# Side-chain substitutions in a minibinder against ribosomal protein eS6

The target is small ribosomal subunit protein eS6 from Salarchaeum.

Target sequence: MATFDVVVADPEAGESHQFEVDGQDANRFLGRELGDEVDGDAVGLTGYTVELTGGSDAAGRPMRSDVRGSGLADLLLEGGPGFNPSRDGERKRVSVRGREVSEDTAQLNVKITEYGEDSVDALLGEDEESE

Starting binder sequence: DRDKREMIALIARNLGVEPEDVRSVTFTPYMIVALVRLGGRIEPFQFFATGILEISPSIDYDARSDEQKRRLARLEREAYELHQRWRRENR

Structure prediction before any mutation:
């Protein structure tokens, strides 16, 4: 049985919401890939659509859209996002996860891409940020 | 709180934005997720517990100056240390 921490980004409000999904809601994410759109019901946002934008396994290894499957891969980075070489030609080996959500996934990041009729606050109850 | 304020300051300093442009900072055991206003858009930054920073896909890293790339590298390193401190204190 899968359990994920989920961070939902609300781009219009500039806010994030964090909570845990399990059971049927978690099952809706299994097998999905980064870039996929998922019905917002999975995160309590009935009538909304969310897009998978990122994720991590329990060790904090990033999910990468350029890696197939859900398994571990070693990448050799020359530069670019997540690595700035200290000298010309330097490379860094990093371990990442594939783009597919699995039971090895610990956290998922999604963003709202289509808004429903009810407000985010109404659907999620009280906003977590208060003190 | 201390950790959120420090992370906001770190992001603002290294990205060259105002602290108010850092719209959201969320700490989890697996990463720090920040939403930052850049160029009229809210862009995500993900700081993984393994020390990797994934910048917003709408940002063209290769088009950045050497100085901007060095600032991103510094942000990556310092966010990692701040996140490890948070993880130790929050088990």
């Amino acid at each position: 049985m899968a359990t994920f921490d989920v961070v939902v980004a609300d781009p219009e409000a500039g806010e994030s919401h964090q909570f845990e999904v399990d059971g049927q809601d978690a099952n809706r994410f299994l097998g999905r890939e980064l870039g996929d759109e998922v019905d917002g019901d999975a995160v309590g946002l009935t009538g909304y659509t969310v897009e998978l934008t990122g994720g991590s396994d329990a060790a904090g290894r990033p999910m990468r859209s350029d890696v197939r499957g859900s398994g571990l891969a070693d990448l050799l980075l020359e530069g670019g996002p997540g690595f700035n070489p200290s000298r010309d030609g330097e490379r860094k080996r990093v371990s990442v996860r594939g783009r597919e959500v699995s039971e090895d996934t610990a956290q998922l990041n999604v963003k709202i891409t289509e808004y429903g009729e009810d407000s985010v606050d109404a659907l999620l109850g009280e906003d977590e940020e208060s003190e | 709180d201390r950790d959120k304020r420090e992370m906001i300051a770190l992001i603002a300093r290294n990205l060259g934005v105002e602290p108010e442009d850092v719209r959201s900072v969320t700490f989890t055991p697996y990463m720090i997720v920040a939403l930052v206003r850049l160029g009229g858009r809210i862009e995500p930054f993900q700081f993984f517990a393994t020390g990797i920073l994934e910048i917003s896909p709408s940002i063209d890293y290769d088009a950045r100056s050497d100085e901007q790339k060095r600032r991103l590298a510094r942000l990556e390193r310092e966010a990692y240390e701040l996140h490890q401190r948070w993880r130790r204190e929050n088990r």

All structures and binding effects described here are computed, and would need experiments to confirm them.

## 1. E54->F

The binder's E54, in strand 4, forms a salt bridge with target R64. With phenylalanine here, predicted binding is about the same, and the starting design remains the current lead. The ring lies against target P62, R64 and G82, while binder L35, I55 and E76 lose contacts. The new packing may roughly offset these losses and the missing charge pair.

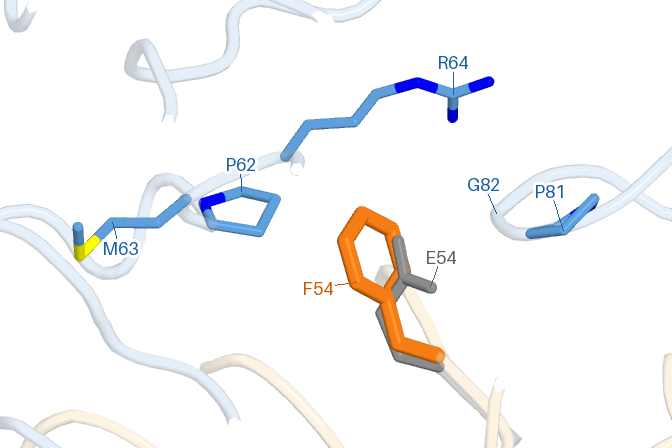
E54->F beside target P62, R64 and G82, with the old side chain in gray, the new one in orange and target residues in blue. Dashes in these pictures mark polar contacts in a single prediction; the description keeps to bonds found in a majority of the models.

## 2. I42->Q

In binder strand 3, I42 grazes target P11 and G14. Glutamine is predicted to impair binding. It rests against target P11, and binder E76 loses contact with target G82. A polar amide may suit the nonpolar proline ring less well, and isoleucine's branched side chain may better support the strand.

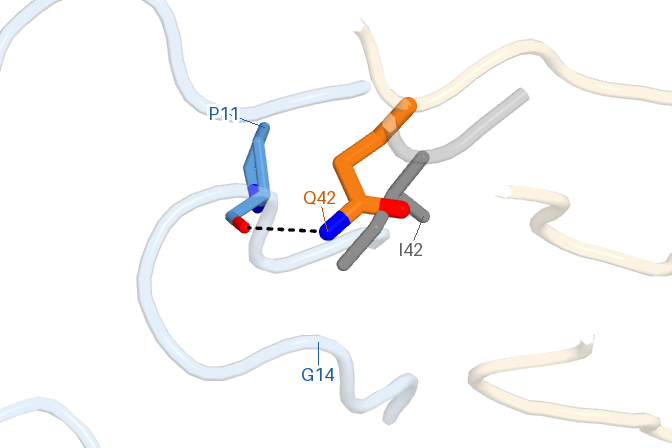
I42->Q with target P11 and G14.

## 3. D1->S + R70->S

The binder's N-terminal D1 has no persistent target contact, and R70, in helix 2, only brushes target N84. This variant comes out ahead in the prediction and becomes the current lead. Neither serine steadily engages the target, although binder S24 replaces L35 against target E15. The contacts do not explain the gain, and neither substitution can be credited alone.

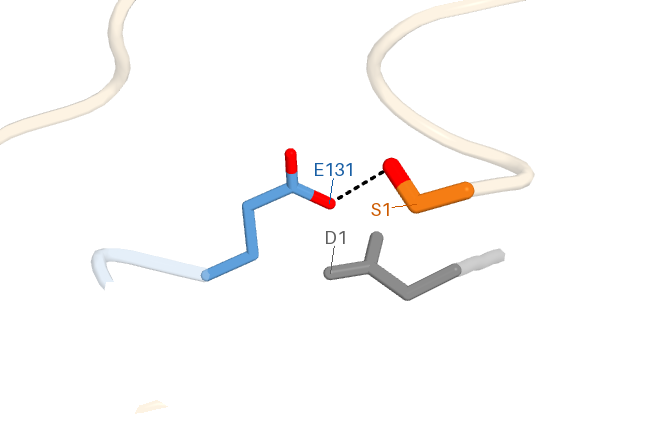
D1->S with target E131.

## 4. Y30->F + M31->I

Binder loop residue Y30 lies against target A58, A106 and Q107, while M31, in strand 2, meets target G55, S56, Q107 and N109. Predicted binding is much weaker with the pair replaced. F30 no longer reaches target Q107, I31 misses target N109, and binder T26 parts from target Q18, although binder Q46 gains a hydrogen bond to the backbone of target T53. Losing the tyrosine hydroxyl, methionine's flexible reach or both could be responsible.

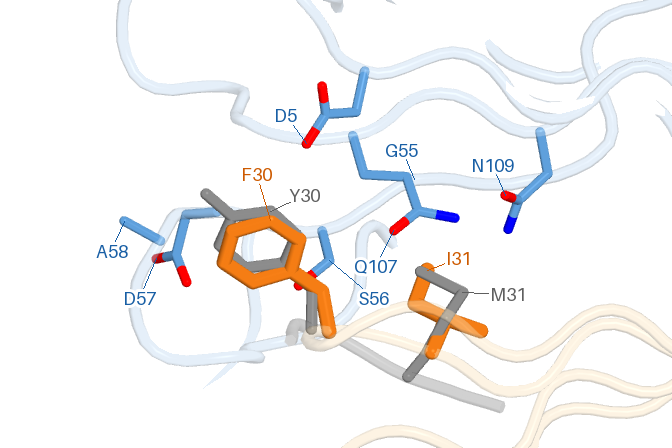
Y30->F + M31->I among target G55, S56, A58, Q107 and N109.

## 5. I42->F + R77->K

The binder's I42 lightly touches target P11 and G14, whereas R77, in helix 2, makes no lasting contact. Together, the substitutions lower predicted affinity. F42 sits more fully against both target residues, and binder S24 trades its hydrogen bond to the side chain of target S16 for bonds to the backbone of target G14 and S16. The bulky ring may shift this edge unfavorably, but an effect of the lysine cannot be excluded.

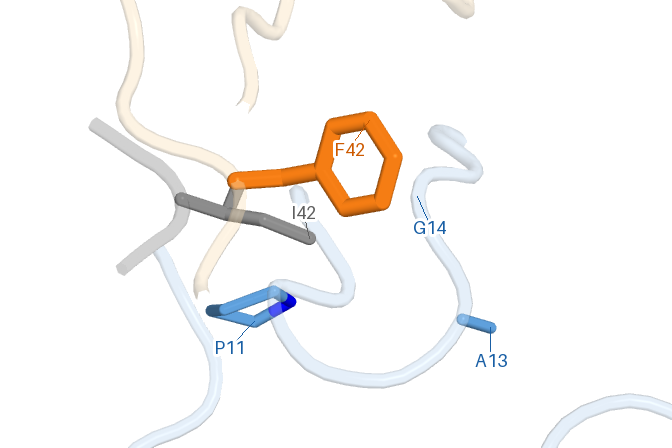
I42->F near target P11, A13 and G14.

## 6. F48->H

F48, in binder strand 3, covers target S56, G60 and P62. The histidine variant comes out behind in the prediction. Of those partners, only P62 remains. A smaller, more polar ring probably covers this patch less well, since glycine and proline offer surfaces suited to a broad nonpolar face.

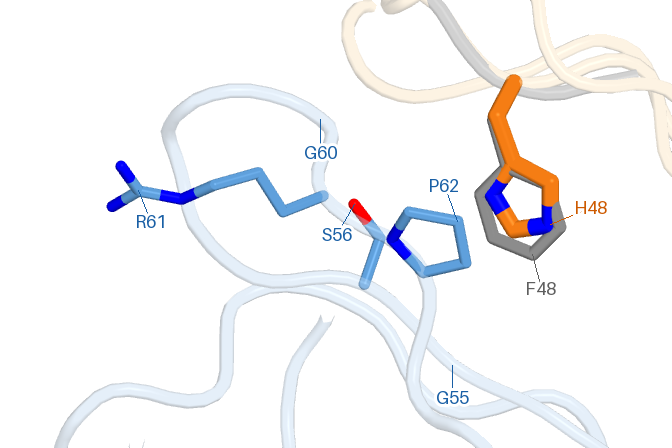
F48->H with target S56, G60 and P62.

## 7. Y30->W

Tryptophan replaces the binder tyrosine that contacts target A58, A106 and Q107. The substitution is predicted to diminish binding. Yet W30 keeps those partners, reaches target D5 and forms a hydrogen bond to the backbone of target A58. These contacts do not account for the result, though fitting the larger ring might strain the binder loop.

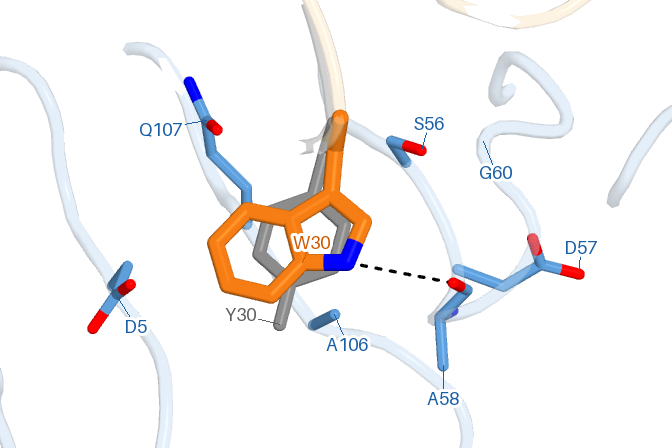
Y30->W among target D5, A58, A106 and Q107.

## 8. E54->A

Alanine removes the binder carboxylate that pairs with target R64. Predicted affinity is lower than for the current lead. A54 only skims target G82, and binder M31, T50 and I52 lose their respective contacts with target S56, G60 and P62. Since phenylalanine is tolerated here, the position seems to need either a salt bridge or substantial packing, and alanine supplies neither.

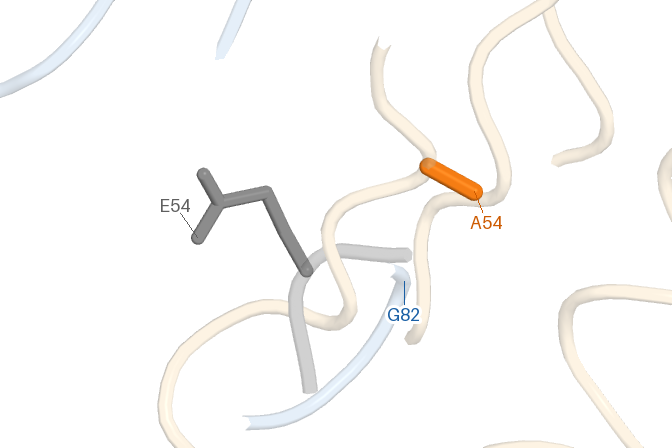
E54->A near target G82, with the old binder superimposed on the new pose.

## 9. V33->S

In binder strand 2, V33 makes a hydrophobic contact with target V7. With serine, predicted binding is weaker. S33 forms a hydrogen bond to target N109 instead. Elsewhere, binder R23 shifts from target G14 to P11, binder S24 loses contacts with target E15 and S16, and binder S1 meets target E131. The new interactions apparently do not repay the loss of the valine pairing and the disturbance along strand 1.

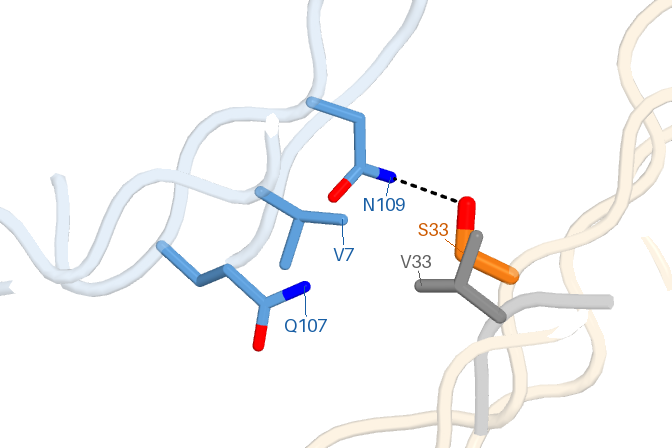
V33->S with target V7, Q107 and N109.

## 10. R23->A

R23, in binder strand 1, rests against target G14. Shortening it to alanine leaves predicted affinity essentially unchanged, and the current lead keeps arginine. A23 makes the same contact, which suggests that the long, charged side chain adds little.

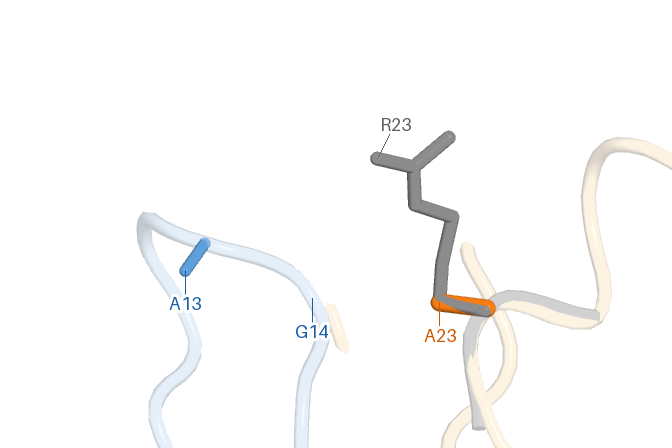
R23->A beside target A13 and G14.

## 11. T26->V

Further along binder strand 1, T26 contacts target Q18. Valine is predicted to improve binding, and this variant becomes the current lead. V26 has the same partner, so no new contact explains the gain. Exchanging a hydroxyl for a methyl preserves the branched shape and may reduce the cost of shedding water at the interface.

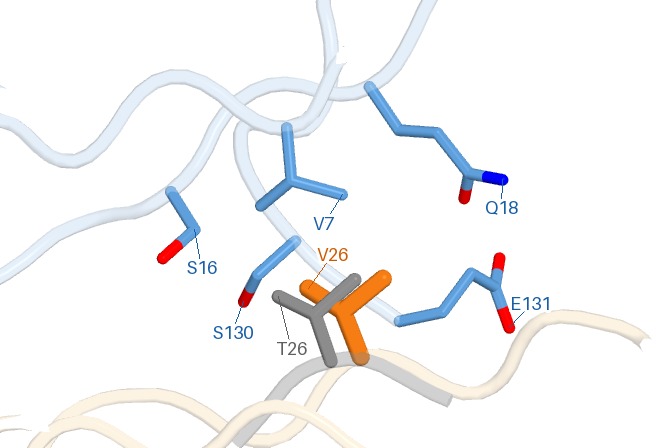
T26->V with target V7, S16 and Q18.

## 12. P44->E

P44 sits in binder strand 3 without a stable target contact. Predicted binding is stronger with glutamate, which is carried forward in the current lead. E44 forms a hydrogen bond to target T53, binder Q46 gains one to that residue's backbone, and binder F48 takes over from M31 against target G55. The added bonds probably help, and removing proline may also allow a more regular strand.

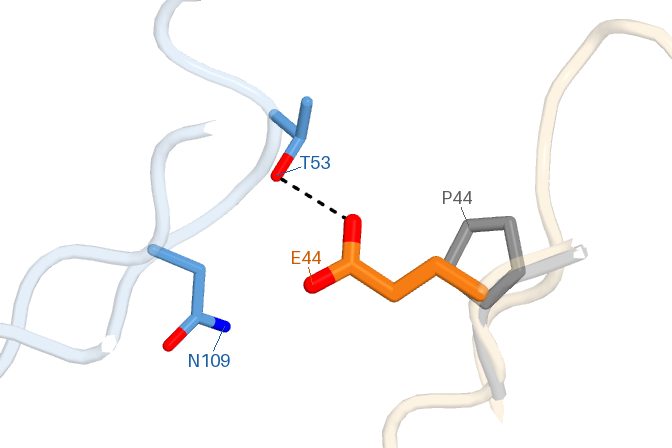
P44->E beside target T53 and N109.

## 13. A49->K

Binder loop residue A49 makes marginal contact with target A59 and G60. The lysine variant comes out level in the prediction and is not retained. K49 lies against both residues and forms a hydrogen bond to the backbone of target A58. Binder M31, F48 and T50 all give up some packing, however, which may cancel the benefit.

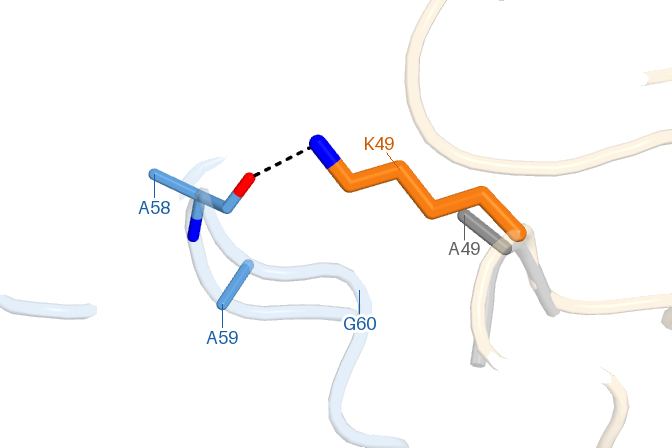
A49->K with target A58, A59 and G60.

## 14. A73->L

A73, in binder helix 2, just reaches target N84. Leucine makes little difference to predicted binding, so alanine stays. L73 brushes target G80 and F83, and binder I52 and E76 gain contacts along that target loop, while binder V26 loses target Q18. Gains at one edge of the interface may be balanced by the loss at another.

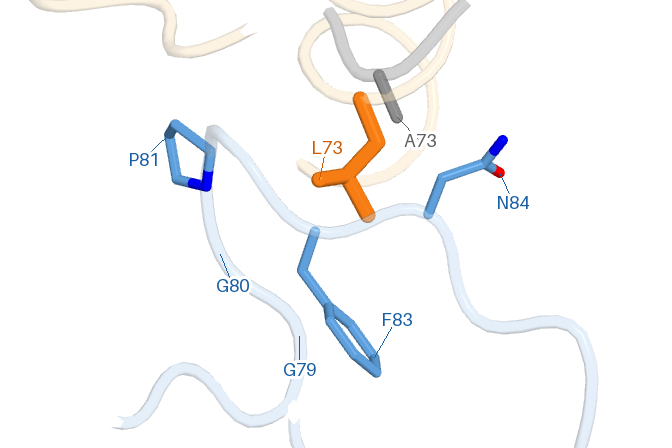
A73->L near target G80, F83 and N84.

## 15. F48->N

In the current lead, F48 spans target G55, S56, G60 and P62. Asparagine is predicted to impair binding. Like histidine, it retains only target P62, and binder T50 also loses its hydrogen bond and packing with target G60. Contacts shift around binder Y30 and M31 as well. Both substitutions at position 48 point to a need for a large nonpolar surface.

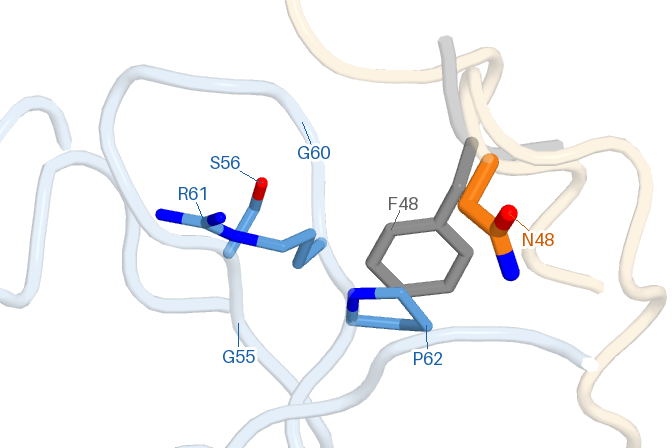
F48->N among target G55, S56, G60 and P62.

## 16. S70->V

The binder's S70, in helix 2, now grazes target N84. Predicted affinity is similar with valine, and serine is kept. V70 touches the same residue just as lightly, so this position probably contributes little direct contact.

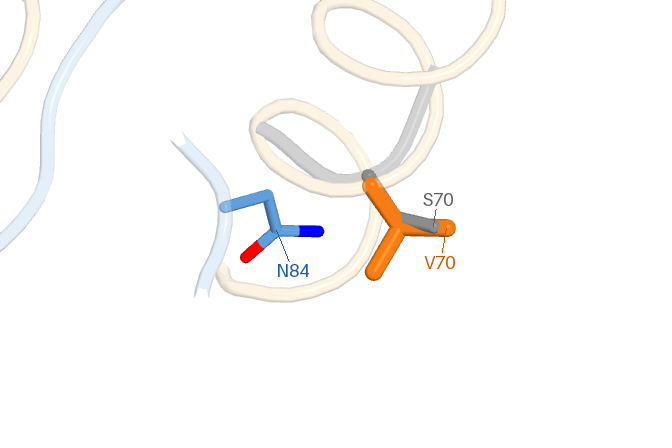
S70->V beside target N84.

## 17. L53->Y + A73->G

The side chain of L53, in binder strand 4, skims target P81 and G82, and binder A73 lightly meets target N84. This variant falls behind the current lead in the prediction. Y53 only brushes target G82, and G73 stays near target N84. Binder F48 loses target G55 and G60, with binder M31 picking up the former, and binder I55 loses target P81. Tyrosine could displace the strand, or glycine could loosen the helix, but their effects cannot be separated.

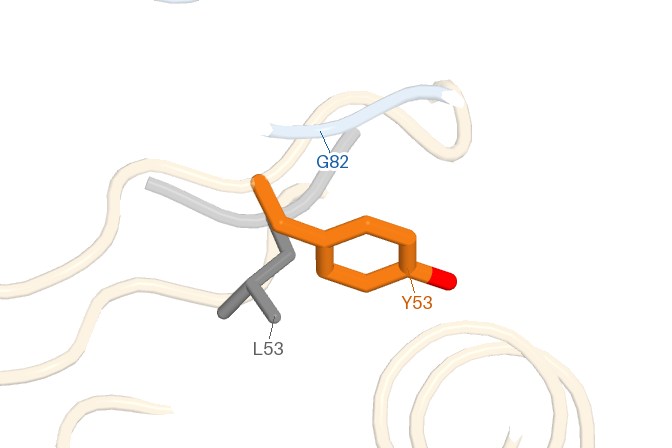
L53->Y with target G82.

## 18. V33->W + E54->Q

Binder V33 sits against target V7, and binder E54 pairs with target R64. Predicted affinity is far lower for this variant. No reliable bound arrangement emerges, so new contacts cannot be assigned. Tryptophan may overcrowd a site suited to valine, and neutral glutamine cannot form the salt bridge. Either or both could matter.

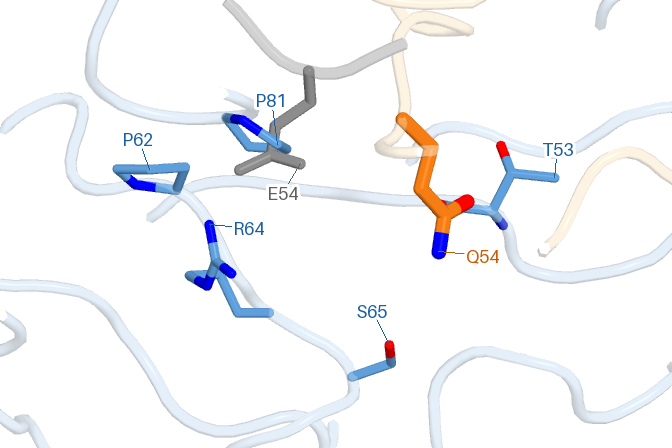
E54->Q with target P62, R64 and P81.

## 19. F27->T + I55->F

F27, in binder strand 1, has only a glancing contact with target Q18, while I55, in strand 4, leans on target P81. Predicted binding holds about steady, and neither substitution is adopted. Both new residues keep these contacts, binder I52 gains target G82, and binder M31 replaces F48 against target G55. The largely preserved packing may explain why the pair is tolerated.

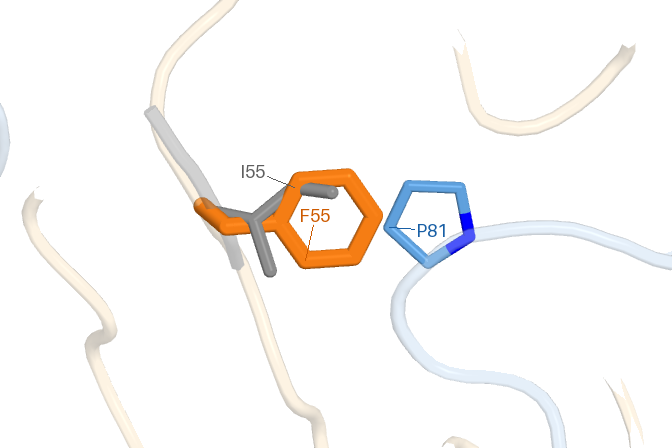
I55->F beside target P81.

## The final design and the target's preferences

The best design carries D1->S + T26->V + P44->E + R70->S. Its predicted binding is much stronger than that of the starting design, and its interface is modelled with confidence.

Final binder sequence: SRDKREMIALIARNLGVEPEDVRSVVFTPYMIVALVRLGGRIEEFQFFATGILEISPSIDYDARSDEQKSRLARLEREAYELHQRWRRENR

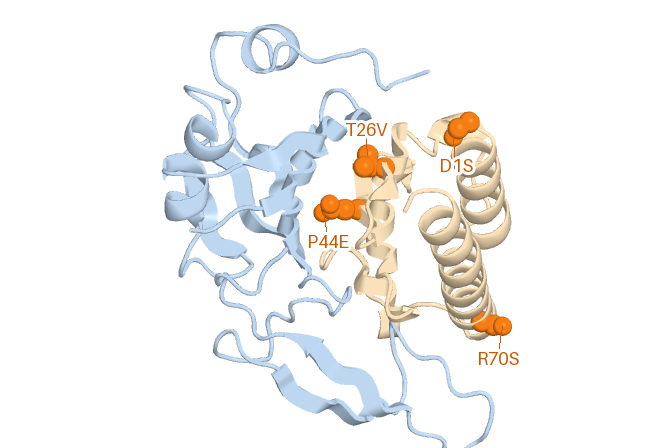
The final complex, with the target in pale blue, the binder in pale orange and side chains that differ from the start as orange spheres.

The predictions favor a binder sheet with closely fitted, mostly nonpolar side chains: phenylalanine at 48 over target G55, S56, G60 and P62, valine at 33 against target V7, and valine at 26 against target Q18. They also favor keeping binder I42 near target P11, and the binder's Y30 and M31 together around target Q107.

Among polar contacts, the predictions favor glutamate at binder position 44, bonding to target T53 alongside binder Q46. Binder position 54 appears to need a side chain that engages target R64, through either glutamate's charge or an aromatic ring. Serines at binder positions 1 and 70 are favored as a pair, for reasons the contacts leave open, while positions 23 and 49 tolerate the alternatives tried.

The predictions argue against smaller polar residues at binder positions 33 and 48, glutamine at 42, alanine at 54 and tryptophan at 30. The pairs Y30->F + M31->I and V33->W + E54->Q are the most strongly disfavored. Extra bulk or an added hydrogen bond does not reliably improve predicted binding, especially where existing packing is lost in exchange.